Editing an antibody Fv against a lipoyl domain-containing protein

The surface covered by this antibody, on a lipoyl domain-containing protein from Erythrobacteraceae, ran from a glutamate-bearing strand and loop, across a proline, to a tryptophan in a helix near the C-terminus. All structures and binding effects described here were computed, not measured.

Target sequence: MREVPFFVPDEMASYGPELVHEWHVATGSEFAEGIPLVTIETEVARIEVMSRFPGRLKEIHAGVGFSATPGTQLATLEVTDWVYDNQIGE

Starting Fv: VH: QVQLQQSGPGLVKPSQTLSLTCAISGDIGDERLYAWNWIRQSPSRGLEWLGRILYISKWSNDYALSVKSRITINPDTSKNQFSLQLNSVTPEDTAVYYCARSPLLKLTALDIWGQGTLVTVSS VL: DIQMTQSPSSLSASVGDRVTITCRASQTVLSFLAWYQQKPGKAPKLLIYAASNLQSGVPSRFSGSGSGTDFTLTISSLQPEDFATYYCQQTLPYPTFGQGTKVEIK

The two are predicted to dock like this:
């Protein structure tokens, strides 16, 4: 198992304020690629942030109502070594 | 409920393109919550996943390495369909072909399958 | 690719028997494992998803267990309609299937 940080996407930098609206996956739960993990509310939109790989939600660092500015680590994910090597990187 | 209906020719000559269509009927729900797959089955290879399409911001494709150079899967959202094209077929591509849905919330297990289409590759 | 190996490849059993089929992945797949039943001339039918969850409409005599690399499908009391071939599948990207286990009448 490998840990992977899960961040607020960089494309949100121009849309403040940003707050965590809803987590769609519980801590300890496994998720498929493409599942929305969290919804972030901005002044102009609600943005779903999906995982580009399957894994497990290890820990939430920014709960509902917390600030979700670009560069904020929202959570720590876990992935298998297979997923890490074949979908993320080395 | 959701049903998958396959169509396409059952006989294809070597070096030609195998083309199949999967029509989706019933209450599809949120299509973003599903991946749409093609699988084939033969006595020599067993069940073999060929590829899928998945909507993440836009339609994306994942293809099995064994067929990646020859396969294309396309959505047709206006008709609630998706297609399989497999180029440059040989007799080793003879199989029963299935389309299938995989819900992301069921960790992409294949919960609904089409009826299957026997495709024979022969001169 | 992640290889999926089923055991046994075939078995003979009587109605009422407890049947156990195992599936081993060459690497961990977490709980990304499904079990399917297939009868001749039919498409596979999903029995178990996410290693241990019973698909809607599947009888409760079917159960799945395991995580990581070692998985088990159990039929607690075999019925006449359960004579079929059973497949496991790892459901991570680039999914792969086991070779199948044929359950035959004794």
């Amino acid at each position: 198992m490998r840990e992977v940080p899960f961040f607020v996407p960089d494309e949100m930098a121009s849309y403040g304020p940003e707050l965590v609206h809803e987590w769609h996956v519980a801590t300890g739960s496994e998720f498929a690629e493409g599942i929305p993990l969290v919804t972030i509310e901005t002044e102009v939109a609600r943005i779903e942030v999906m995982s580009r790989f399957p894994g497990r939600l290890k820990e939430i660092h920014a709960g509902v109502g917390f600030s979700a500015t670009p560069g904020t680590q929202l959570a720590t994910l876990e992935v298998t070594d297979w997923v890490y090597d074949n979908q993320i990187g080395e | 409920q959701v049903q998958l209906q396959q169509s396409g020719p059952g006989l294809v000559k070597p070096s030609q393109t195998l083309s199949l269509t999967c029509a989706i009927s019933g209450d599809i729900g949120d299509e973003r919550l599903y991946a749409w797959n093609w699988i084939r089955q033969s006595p020599s290879r067993g069940l073999e996943w060929l590829g899928r399409i998945l909507y993440i911001s836009k339609w994306s494709n994942d293809y099995a390495l064994s067929v990646k150079s020859r396969i294309t899967i396309n959505p047709d959202t206006s008709k609630n369909q998706f297609s399989l094209q497999l180029n440059s077929v040989t007799p080793e591509d003879t199989a029963v072909y299935y389309c299938a849905r995989s819900p992301l919330l069921k960790l992409t297990a294949l919960d609904i399958w089409g009826q299957g289409t026997l495709v024979t590759v022969s001169s | 690719d992640i290889q999926m190996t089923q055991s046994p490849s075939s078995l003979s059993a009587s109605v009422g028997d407890r049947v156990t089929i195992t599936c081993r992945a060459s690497q961990t797949v977490l709980s990304f494992l499904a079990w399917y039943q297939q009868k001749p001339g039919k498409a596979p039918k999903l029995l178990i998803y996410a290693a241990s969850n019973l698909q809607s409409g599947v009888p409760s005599r079917f159960s799945g267990s395991g995580s990581g690399t070692d998985f088990t499908l159990t039929i607690s009391s075999l019925q006449p309609e359960d004579f079929a071939t059973y497949y496991c599948q790892q459901t991570l990207p680039y999914p792969t299937f086991g070779q199948g286990t044929k359950v035959e009448i004794k």

Antibody residues carry H: for the heavy chain or L: for the light chain and are numbered sequentially along each; target residues have no prefix. At the start, CDR-H2 lay against E33, G34 and R52, while CDR-H3 covered E30, F31, G34 and I35. The light chain spanned E30, P54, T80 and the helix at W82 and Q87. Each mutant was built on, and compared with, the best design so far, called the parent.

1. The first mutant combined L:T28I and L:F32L in CDR-L1. The threonine had touched T80, and the phenylalanine had rested against E30, F31 and P54. The predicted effect was strongly negative, and the parent was kept. No reliable binding pose emerged. Leucine may have been a poor substitute for the broad aromatic ring, but the edits were not tested separately.

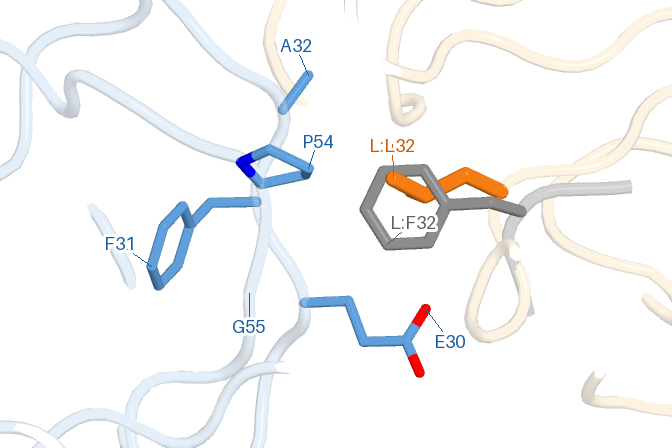
L:F32L near target E30, F31 and P54, with the old side chain in gray, the new one in orange and the target in blue. In every panel, a dashed line is a polar contact in that particular model; the description keeps to bonds found in a majority of the models.

2. H:R52N replaced a CDR-H2 arginine salt-bridged to E33, while L:L30R replaced a CDR-L1 leucine lying against M1, E30 and T80. Together they had a large negative predicted effect and were dropped. The mutant could not be placed on the target with confidence. Removing a charge pair, putting a charge at a packing position, or both could have been responsible.

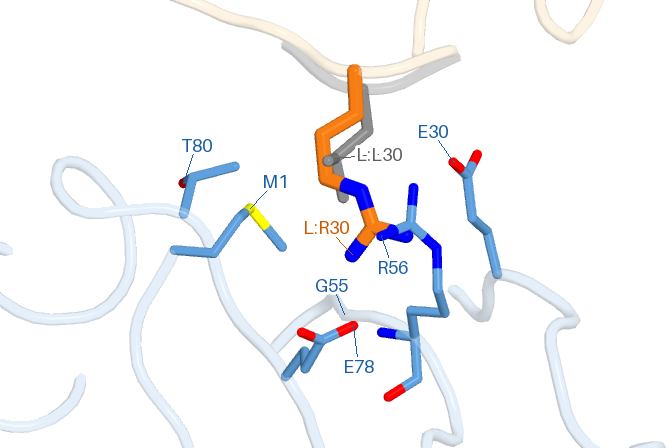
L:L30R overlaid on the parent's pose, near M1, E30, R56 and T80.

3. L:Q27G in CDR-L1 came with L:L92F in CDR-L3. The glutamine had leaned on W82 and the leucine on P54. The parent stayed, as the predicted effect was strongly negative. With no dependable pose, the cause could only be inferred: glycine left no side chain to meet the tryptophan, and phenylalanine may have crowded the proline.

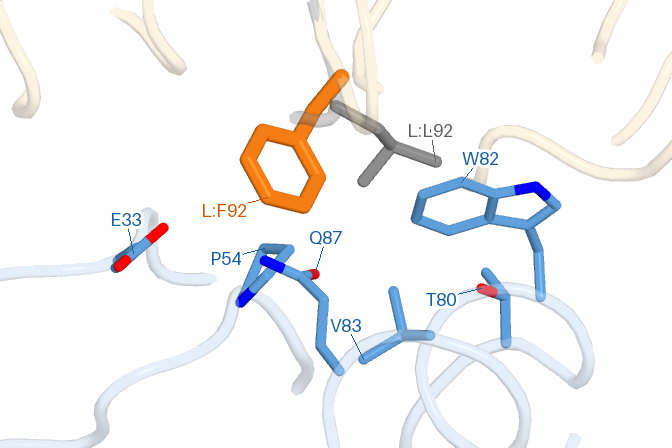
L:L92F among target P54, W82, V83 and Q87.

4. The single edit H:I56R changed a CDR-H2 isoleucine that had contacted E33, G34 and the target's R52. Its predicted effect was negative, and it was not retained. The arginine formed a salt bridge with E33, but the isoleucine's packing disappeared, as did the contact of H:L54 with E33. Elsewhere, L:L30 gained G55 and L:F32 gained A32. Since H:R52 already paired with E33, another positive charge there may have been worth less than the packing it displaced.

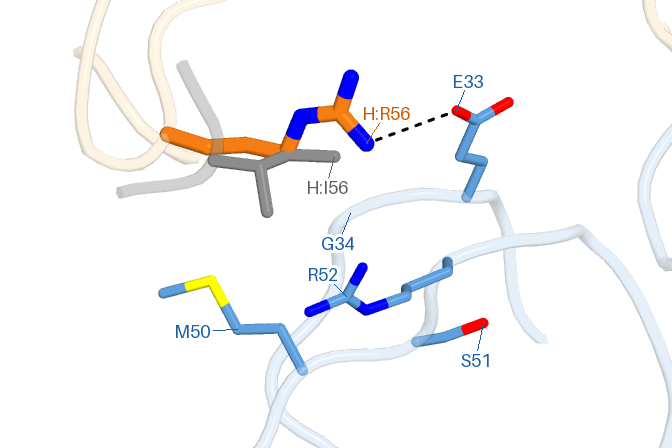
H:I56R beside target E33, G34, M50 and R52.

5. Two leucines became small polar residues in H:L107S and L:L92T. The first, in CDR-H3, had covered E30 and F31, and the second had met P54. A strongly negative predicted effect left the parent in place. No convincing complex was obtained, perhaps because serine and threonine offered too little nonpolar surface to the middle of the site.

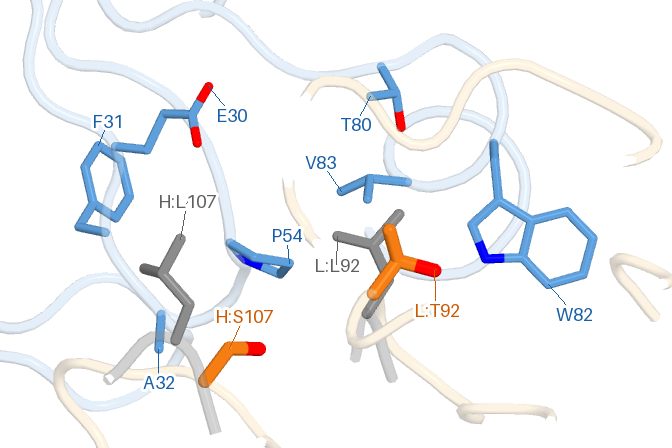
H:L107S and L:L92T overlaid on the parent's pose, near E30, F31 and P54.

6. This mutant paired H:L54N, at a CDR-H2 leucine touching E33, with L:L30F, at the leucine touching M1, E30 and T80. The predicted effect was about neutral, so the parent remained. L:F30 left M1, kept E30 and T80, and spread onto G55, R56, E78 and V79. H:N54 made no lasting contact, H:R52 lost its salt bridge, and H:I56 lost E33 and the target's R52. Light-chain gains may have offset heavy-chain losses, though neither edit was tried alone.

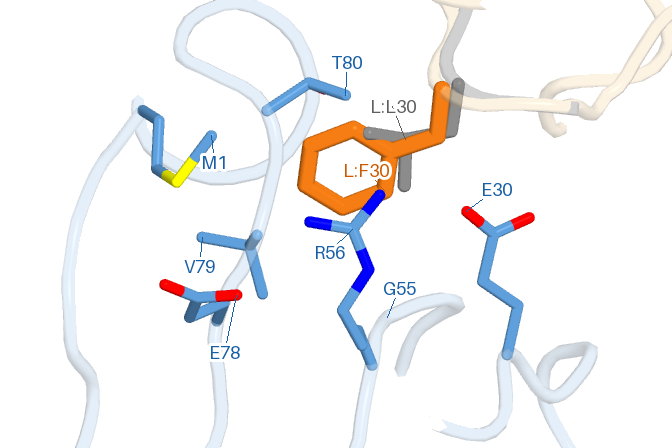
L:L30F with target E30, G55, R56, E78, V79 and T80.

7. H:I56V shortened the isoleucine next to E33, G34 and the target's R52, and L:L30R again replaced the leucine on M1, E30 and T80. The pair was discarded after a strongly negative predicted effect. Its pose was uncertain. Both mutants carrying L:R30 had now fared badly, which cast suspicion on that arginine, possibly because the target's R56 lay nearby. Each, however, had included a second edit.

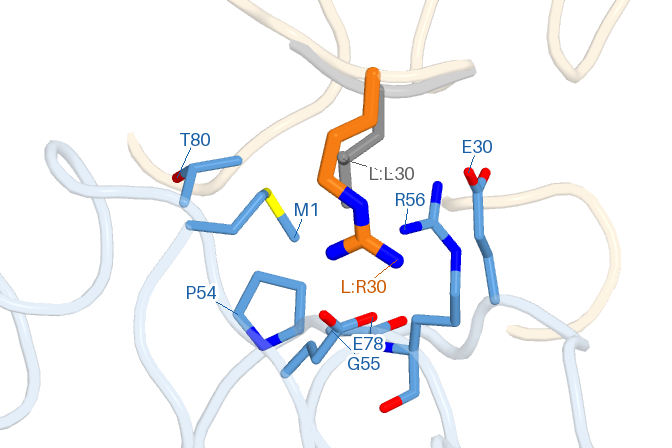
L:L30R set on the parent's pose, near E30, G55, R56 and E78.

8. H:L107I exchanged the leucine over E30 and F31 for its isomer. The predicted effect was large and negative, and leucine stayed. There was no trustworthy pose from which to read new contacts. Because isoleucine matched leucine in size and nonpolar character but branched closer to the backbone, this lone edit suggested that side-chain shape mattered here, either for packing or for the conformation of CDR-H3.

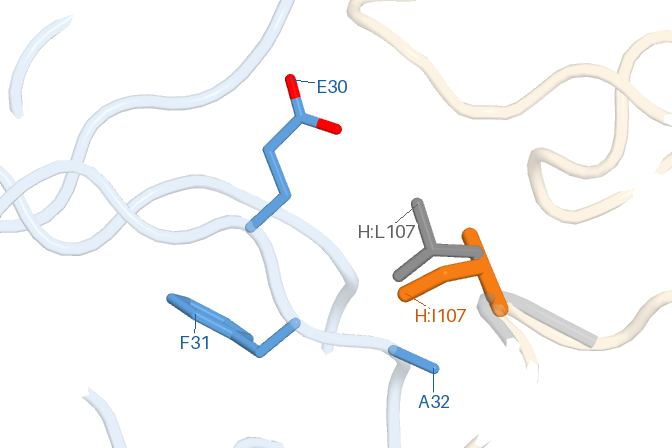
H:L107I next to target E30, F31 and A32.

9. L:P93R and L:P95S replaced two CDR-L3 prolines. L:P93 had touched P54 and Q87, whereas L:P95 had no consistent target contact. The predicted effect was positive, and this mutant became the parent. L:R93 lay against W82 and Q87 and hydrogen-bonded to Q87, while L:S95 stayed off the target. L:F32 also gained A32, and H:I56 lost the target's R52. Arginine's long stem and polar tip plausibly suited the helix, but removing prolines may also have let the loop adjust, so neither edit could take sole credit.

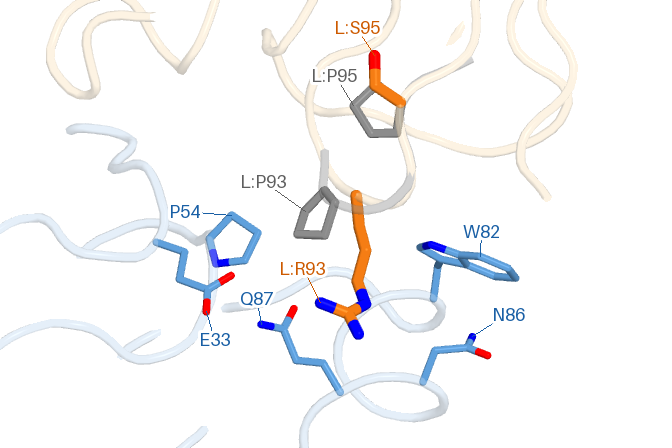
L:P93R and L:P95S with target P54, W82, N86 and Q87.

10. Next came L:S31Y with L:R93N. The CDR-L1 serine had hydrogen-bonded to E30 through its backbone and side chain, and the arginine had engaged W82 and Q87. Neither edit was carried forward, since the predicted effect was strongly negative. The antibody found no well-defined position. Tyrosine may have been too bulky for the close approach to E30, and asparagine too short to lie along W82.

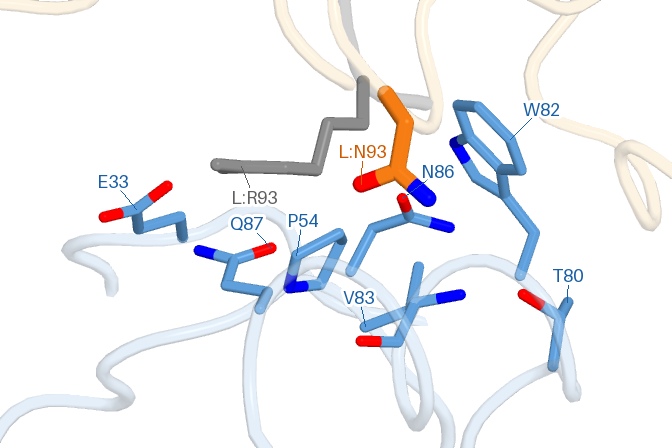
L:R93N overlaid on the parent's pose, near W82, N86 and Q87.

11. H:L104V altered a CDR-H3 leucine covering A32, G34 and I35, and L:L30N altered the leucine then touching M1, E30, G55 and T80. This combination produced a large negative predicted effect, leaving the parent unchanged. Its contacts could not be assigned reliably. A shorter side chain at one position and a polar one at the other may each have given up nonpolar packing.

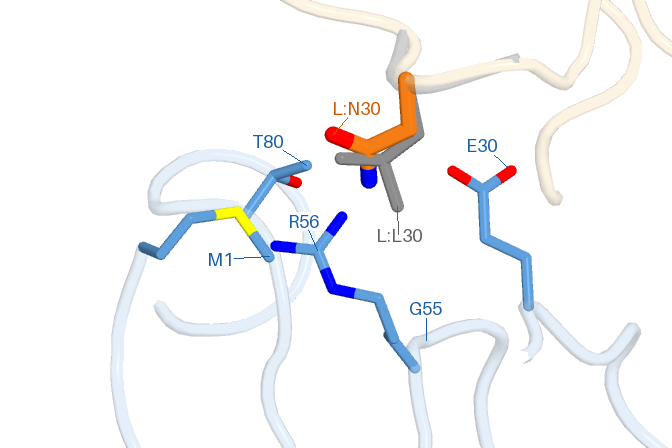
L:L30N set on the parent's pose, beside M1, E30, G55 and T80.

12. L:Y94R replaced a CDR-L3 tyrosine that rested against W82 in the parent. The edit had a positive predicted effect and joined L:P93R and L:P95S in a new parent. The arginine kept the W82 contact and added a hydrogen bond to N86. As the only edit, it accounted for the gain, probably by reaching a polar partner without giving up the tryptophan surface.

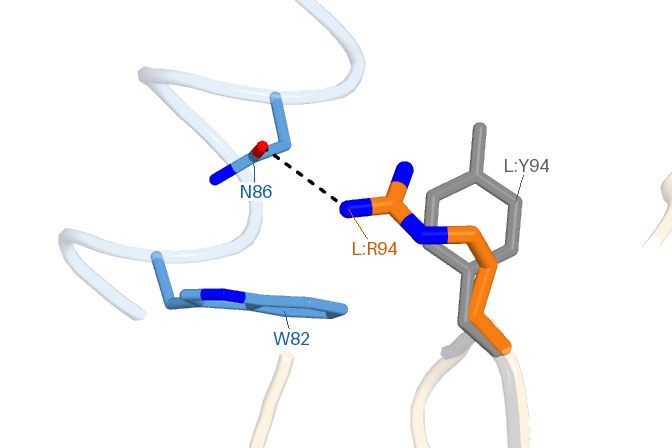
L:Y94R beside target W82 and N86.

13. H:L104R and L:L30V revisited the leucine on A32, G34 and I35 and the leucine on M1, E30 and T80. Their predicted effect was strongly negative, and both leucines were kept. No credible pose resulted. A charged group may have suited the small nonpolar patch poorly, or valine may have lacked the reach of L:L30.

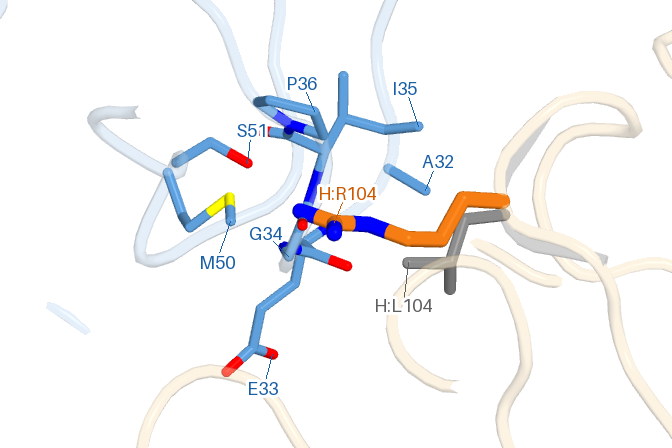
H:L104R overlaid on the parent's pose, near A32, E33, G34 and I35.

14. H:E31G removed a CDR-H1 glutamate that had no stable contact with the target. Predicted binding was essentially unchanged, and the edit was not adopted. Glycine made no stable contact either, which suggested that this side chain contributed little to the interface.

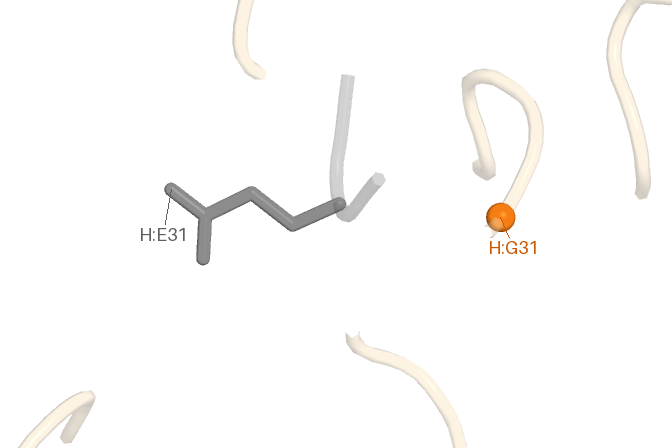
H:E31G with the parent laid onto the mutant's pose and no target residue near enough to draw.

15. H:E31G was then combined with L:V29I in CDR-L1; neither original residue had consistently touched the target. The predicted effect was roughly neutral, and the parent stood. The new residues also stayed out of the interface. L:F32 lost its contact with A32, apparently at little cost.

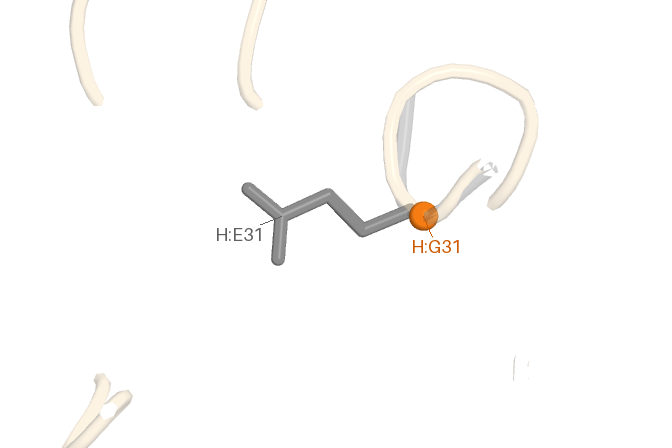
H:E31G, with no target residue within drawing distance.

16. H:S102A took the hydroxyl from a CDR-H3 serine that lacked a persistent target contact. Little changed in predicted binding, so serine was retained. Alanine likewise did not engage the target. H:I56 regained contact with the target's R52, a contact that seemed to matter little.

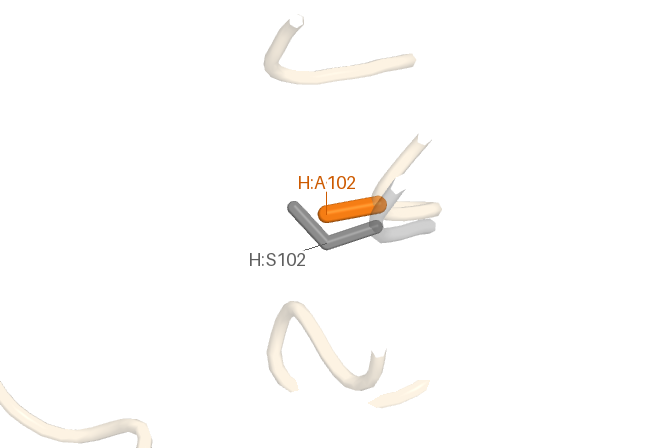
H:S102A, with no target residue close enough to show.

The best design was mutant 12, which carried L:P93R, L:P95S and L:Y94R. Their combined predicted effect relative to the start was positive, and the interface was modelled with confidence.

Final Fv: VH: QVQLQQSGPGLVKPSQTLSLTCAISGDIGDERLYAWNWIRQSPSRGLEWLGRILYISKWSNDYALSVKSRITINPDTSKNQFSLQLNSVTPEDTAVYYCARSPLLKLTALDIWGQGTLVTVSS VL: DIQMTQSPSSLSASVGDRVTITCRASQTVLSFLAWYQQKPGKAPKLLIYAASNLQSGVPSRFSGSGSGTDFTLTISSLQPEDFATYYCQQTLRRSTFGQGTKVEIK

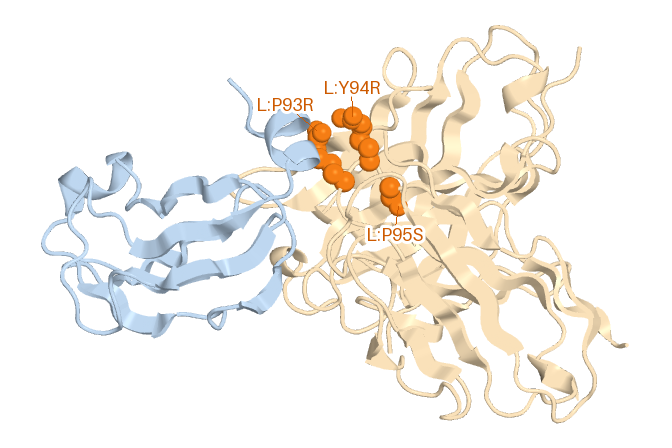
The whole final complex, with the target in pale blue, the antibody in pale orange and the side chains changed by L:P93R, L:Y94R and L:P95S as orange spheres.

Against this target, the predictions favored long side chains with hydrogen-bonding tips facing the helix. In the final model, L:R93 and L:R94 both lay against W82, with L:R93 bonding to Q87 and the backbone of N86, and L:R94 to N86. L:S95 accompanied them, though its own contribution was unknown.

Elsewhere, the predictions favored preserving the existing fit. That meant leucine at H:107 over E30 and F31, where even isoleucine was strongly disfavored. Paired edits gave less direct support to leucines at H:104 by G34 and I35 and at L:92 by P54, an aromatic ring at L:32, and a sizeable nonpolar residue at L:30. Polar contacts completed the final interface: L:S31 hydrogen-bonded to E30, H:R52 paired with E33, and the unedited H:R32 paired with E48.

The predictions argued against shrinking the packing residues or making them polar, and against adding arginine merely because glutamates were near. Arginine was unfavorable at H:56 despite a new salt bridge, and mutants carrying it at L:30 or H:104 fared much worse than their parents. Mutants edited only at positions off the interface left predicted binding about where it was.